A surface that sets a cluster of arginines beside exposed nonpolar side chains poses a double problem: a partner must accommodate concentrated positive charge while shielding a greasy patch from water. The Rieske domain-containing protein from Pseudonocardiaceae presented such a site to a 68-residue minibinder. All structures and binding outcomes described here were computed, and none was measured.

Target sequence: METTRWVATVPFADLARRRRLRVEVDGRPVALFLAGDRVVALDDVCIHKGRSLARGVLWQGRVVCPAHQWAFDPVTGRADGRDECQPVHDVRVVDGVIHVDALPRTQEEN

Starting binder sequence: GPGYKLELIEQFVYPKDKNIKHYIFRKTDKDGKTDYDAVFNKATGKVTTTAKDPEIKKIIAETVLALQ

Modelled complex:
Amino acid sequence: METTRWVATVPFADLARRRRLRVEVDGRPVALFLAGDRVVALDDVCIHKGRSLARGVLWQGRVVCPAHQWAFDPVTGRADGRDECQPVHDVRVVDGVIHVDALPRTQEEN
Amino acid sequence: GPGYKLELIEQFVYPKDKNIKHYIFRKTDKDGKTDYDAVFNKATGKVTTTAKDPEIKKIIAETVLALQ
Repeated sequence: METTRWVATVPFADLARRRRLRVEVDGRPVALFLAGDRVVALDDVCIHKGRSLARGVLWQGRVVCPAHQWAFDPVTGRADGRDECQPVHDVRVVDGVIHVDALPRTQEEN
Repeated sequence: GPGYKLELIEQFVYPKDKNIKHYIFRKTDKDGKTDYDAVFNKATGKVTTTAKDPEIKKIIAETVLALQ
């Protein structure tokens, strides 16, 4: 039984130039942001209204969705002032290429 | 022209501080696309940007100020 599923995506240099990129990870869109020199990854489809997070920004430690400007903690996925969490993914850089764990860290809420 | 295009592709107000307006610019040239953040602070009247090239910084700052 696998607990991770690493998928190679794009070169780190591409993210360094674009600061934000949308990538496909096993058929799901994932938004990549650069926070200093650290890569963070969240599901691209915002849990609020389904807008693309990759069209927003990482600003002052928060991923900000451009539509209704929900702000998310890029580590936990938690929406500021709310109980909802955007799914987040573990990342690593191997030989200059960003790898994303296709299995998000946020599992389920019941 | 200058061998590149520079476009404003997004703008929005920061939800935690209504004095902060954020802009995303995209430079497209023969080598690809590079994006820059720019911020206007309404309280100070100042523009800051992640662009390092002085020509690009100047164009971004002038564009952002003109939109106010």

The target's arginines ran from R17 to R20, with R55 near the nonpolar V57, W59 and V64. The binder faced them with three strands and the adjoining loops. Each variant was compared with the reference, the best design up to that point.

Relative to the starting reference, K16F was predicted to bind about the same. The binder's loop lysine had rested against target D80, but the phenylalanine could not be placed with confidence, leaving the tie unexplained. The edit was not kept.

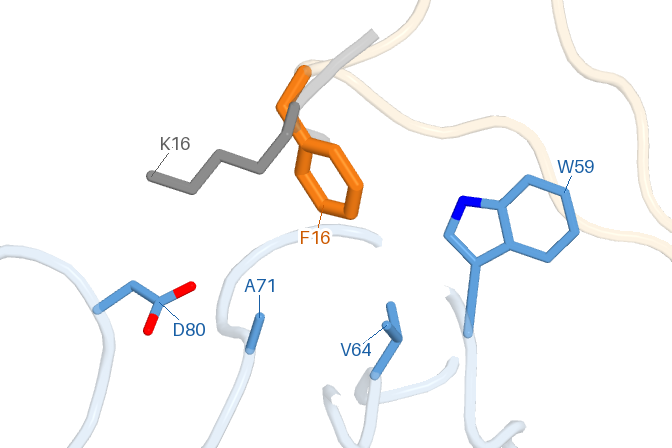
K16F with target W59, V64, A71 and D80, showing the old side chain in gray, the new in orange and target residues in blue. Here and below, any dashes link polar atoms that lie close in one sampled model; the text counts only contacts that most of the models share.

According to the prediction, E10D and T34D together made the binder better at holding the target. On the first strand, E10's salt bridge to target R55 gave way to an aspartate without a steady partner. On the third, T34 had only grazed target R17, whereas D34 lay against it and formed a salt bridge. R17's hydrogen bond to the binder backbone moved from K33 to D31, and binder I24 lost contact with target R20. The new charge pair was a plausible cause, though neither edit was tested alone. Both entered the reference.

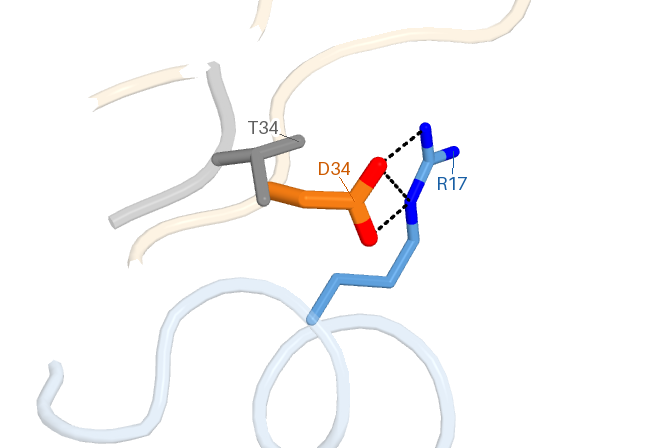
T34D beside target R17.

With H22R, predicted binding suffered badly. The histidine, on the binder's second strand, had packed against target V57, and the arginine had no reliable modelled position. A positive charge probably suited neither the nonpolar patch nor the arginines nearby.

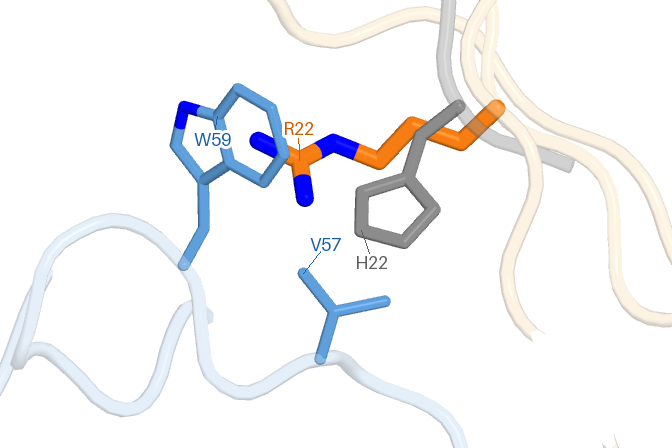
H22R with target V57 and W59.

With K33D in place, the binder was expected to bind much as before. The third-strand lysine had skirted target R17 and R18, while the aspartate formed a salt bridge with R18. An added charge pair thus brought no evident benefit, and K33 stayed.

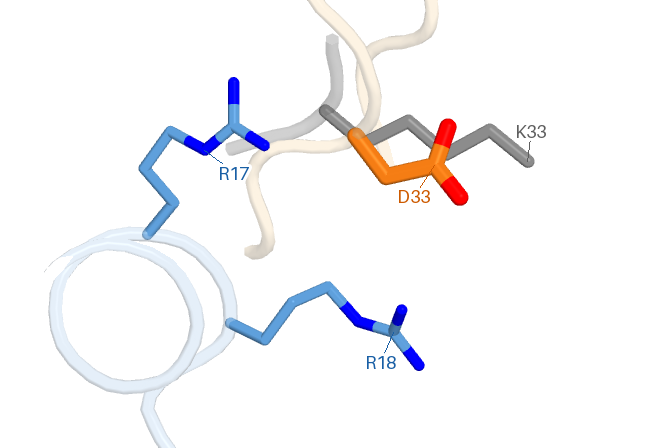
K33D with target R17 and R18.

The R26L mutant was predicted to bind less avidly than the reference. R26, on the binder's second strand, sat close to the like charge of target R18, so removing it might have seemed helpful. The leucine's placement was uncertain, however, and the contacts did not explain the loss.

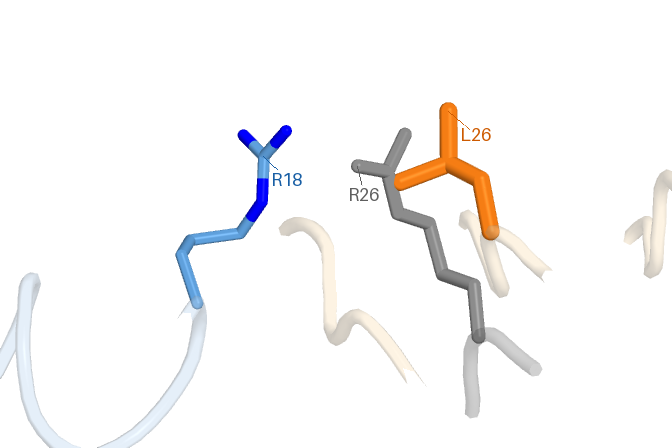
R26L near target R18.

Bearing T50W, the binder held the target less strongly in the model. The loop threonine had packed against target R19, whereas the tryptophan only brushed target W59. The large ring apparently gave up a useful contact without finding a good replacement.

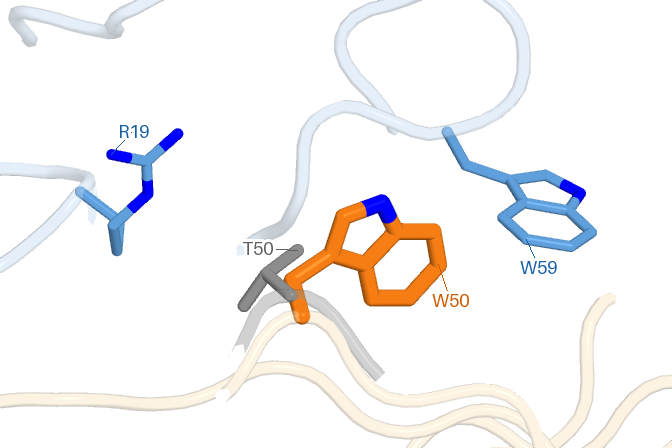
T50W with target R19 and W59.

Compared with the reference, D17E was computed to bind about equally well. The longer side chain turned this binder loop's glancing contact with target W59 into packing, but a carboxylate probably had little to gain against an indole ring. D17 was retained.

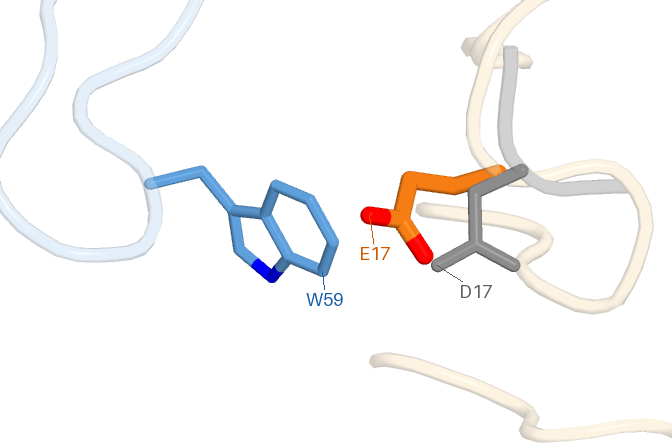
D17E beside target W59.

The prediction for D35Q was a binder far worse at holding the target. On the third strand, D35 had made a backbone-to-backbone hydrogen bond with target R17 while packing against R18 and forming a salt bridge with it. The glutamine variant gave no dependable pose. Since glutamine offers the same backbone groups, the lost charge or added length was the likelier cause.

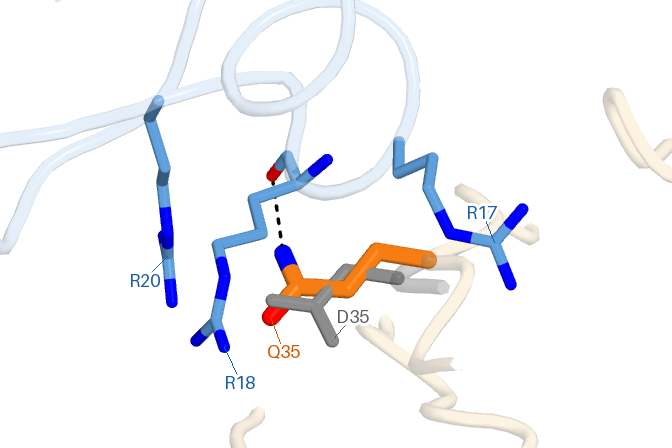
D35Q with target R17, R18 and R20.

When R26Y and D37N were combined, predicted binding suffered. Binder R26 had lain near target R18, and D37, on the third strand, had formed salt bridges with target R19 and R20. Neither replacement could be positioned with confidence. Neutralizing D37 plausibly cost attraction, but the two edits' effects could not be separated.

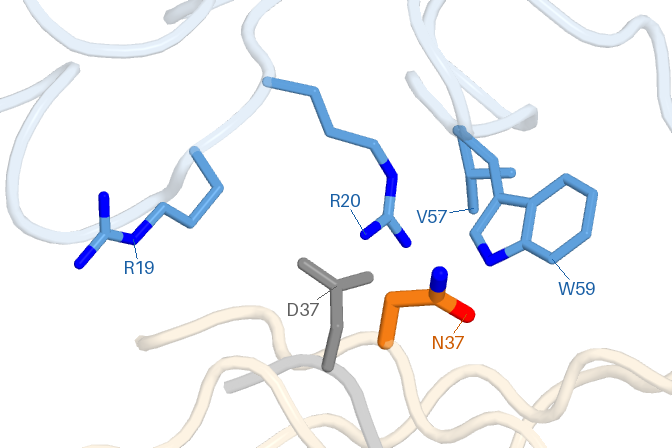
D37N with target R19, R20, V57 and W59.

With H22F in place, the binder was expected to bind far better. In the reference, the histidine packed only against target V57, whereas the phenylalanine covered both V57 and W59. Binder K16 also gained a salt bridge to target D80. A wholly nonpolar ring probably suited this patch because it could exclude water without burying polar atoms. This variant became the reference.

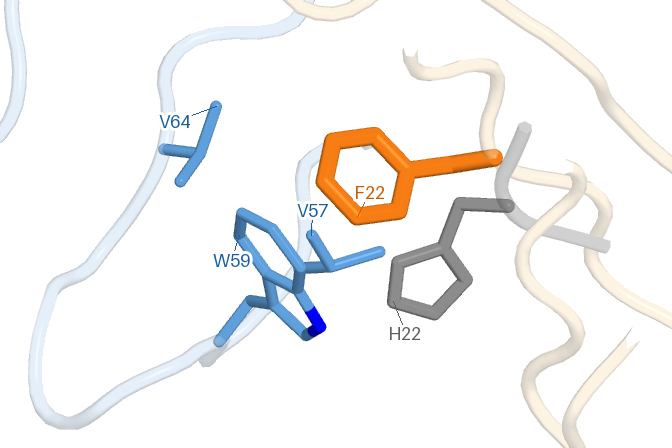
H22F with target V57, W59 and V64.

The F22I mutant was predicted to bind less avidly than this new reference. Isoleucine kept the contact with target V57 but lost W59, although binder D37 gained packing against target R19. Hydrophobicity alone seemed insufficient without the ring's reach and flat face.

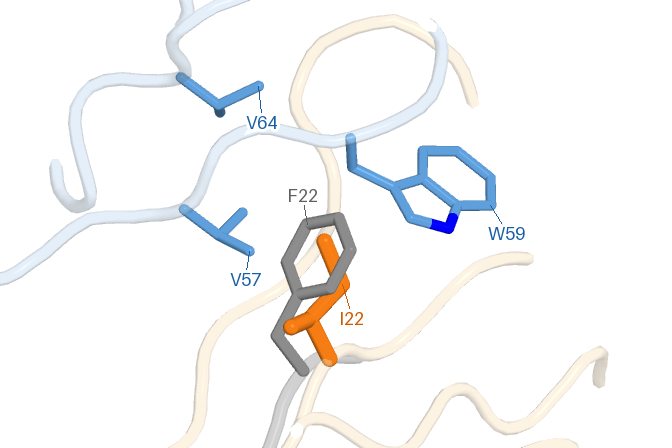
F22I with target V57, W59 and V64.

Bearing F22Y, the binder had a lower predicted binding strength. Tyrosine still packed against target V57 and W59. Elsewhere, binder F12 lost target G56, while P15 and D37 gained packing against target V64 and R19, respectively. The added hydroxyl may have been awkward to bury or may have shifted the fit, and F22 stayed.

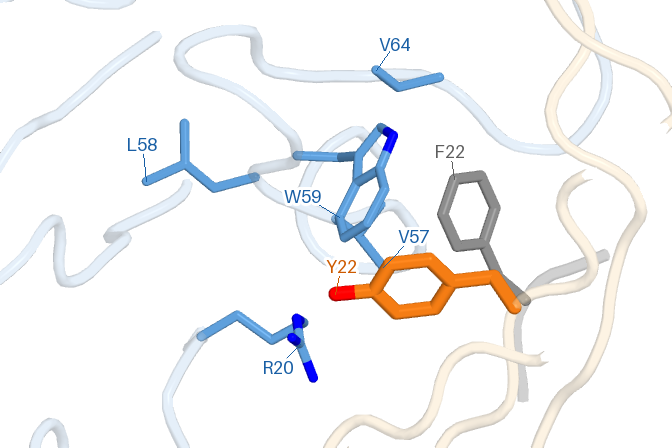
F22Y with target R20, V57, L58, W59 and V64.

Relative to the reference containing F22, K33D was predicted to bind about the same. Where the lysine had made only fleeting contact with target R17 and R18, the aspartate engaged R17 through a backbone hydrogen bond. The position appeared indifferent to charge reversal in both backgrounds, and the edit was set aside.

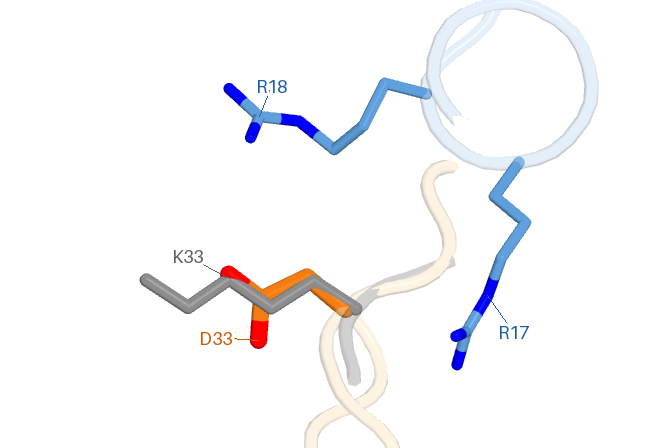
K33D beside target R17 and R18.

According to the prediction, D10T left the binder no better or worse at holding the target. In this reference, binder D10 did form a salt bridge with target R55, which the threonine scarcely reached. Binder I24 meanwhile regained contact with target R20. The bridge appeared dispensable, though D10 remained.

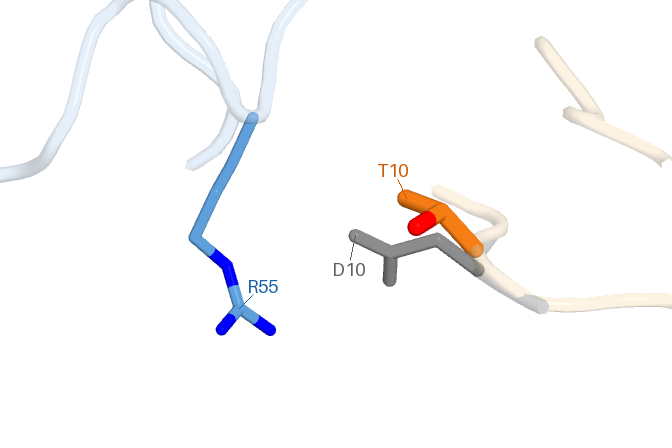
D10T near target R55.

With R26K, computed binding declined. Lysine preserved the charge that had sat near target R18 but made no lasting target contact, while binder D35 gained a salt bridge to target R20. Every variant that replaced R26 had fared worse, suggesting a role for arginine, perhaps within the binder itself, that the interface contacts did not reveal.

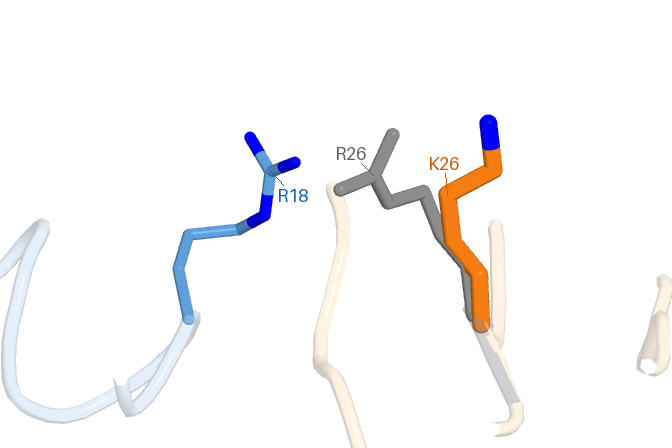
R26K near target R18.

With K16F placed in the current reference, the binder was expected to bind better. The lysine had packed against target Q69 and formed a salt bridge with D80, whereas the phenylalanine lay across Q69, W70 and A71. Binder P15 and D37 gained packing against target A67 and R19, respectively, and I24 lost target V57. The ring's broader contact apparently outweighed the charge pair. The same edit had made no difference in the starting design, so its value seemed to depend on the intervening edits. It was kept.

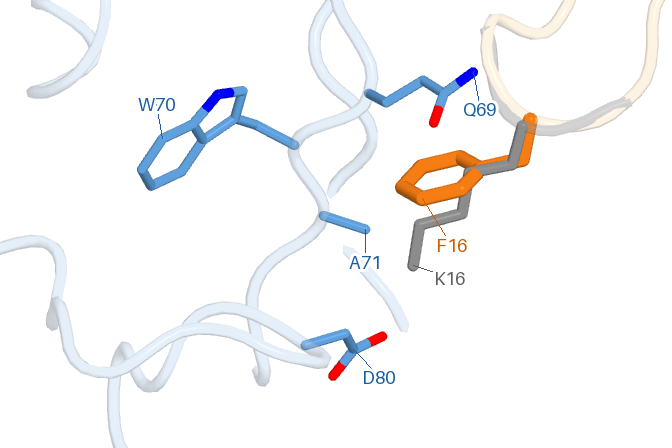
K16F with target Q69, W70, A71 and D80.

This variant was the best overall, carrying E10D, K16F, H22F and T34D. It was predicted to bind far better than the start, with a confidently modelled interface.

Final binder sequence: GPGYKLELIDQFVYPFDKNIKFYIFRKTDKDGKDDYDAVFNKATGKVTTTAKDPEIKKIIAETVLALQ

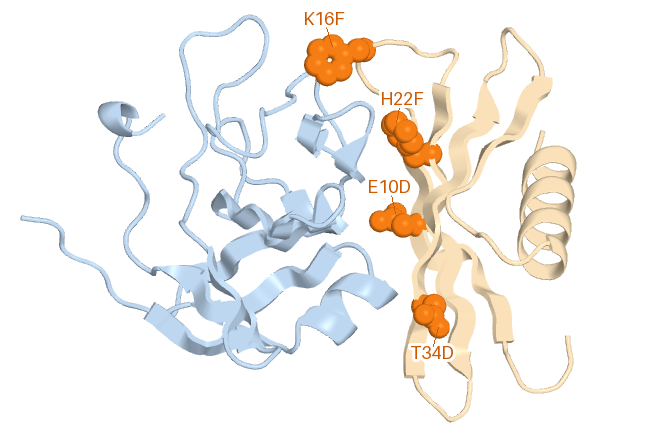
The whole final complex, with the target in pale blue, the binder in pale orange and side chains that differ from the start as orange spheres.

Taken together, the predictions favored a binder that met the target's arginines with acids and its nonpolar surface with rings. Aspartates at binder positions 34, 35 and 37 paired with target R17 through R20, with the clearest evidence for D35. Phenylalanine was preferred at position 22, over target V57 and W59, and, once the other edits were present, at position 16, against Q69, W70 and A71. Binder F12, Y14, P15, I20 and V39 completed the packing but were never varied. Positions 10, 17 and 33 tolerated the replacements tried, showing that an individual contact need not matter. The predictions argued against neutralizing D35, replacing R26, putting a bulky ring in place of T50, and offering the nonpolar patch a charged, polar or branched aliphatic side chain at position 22.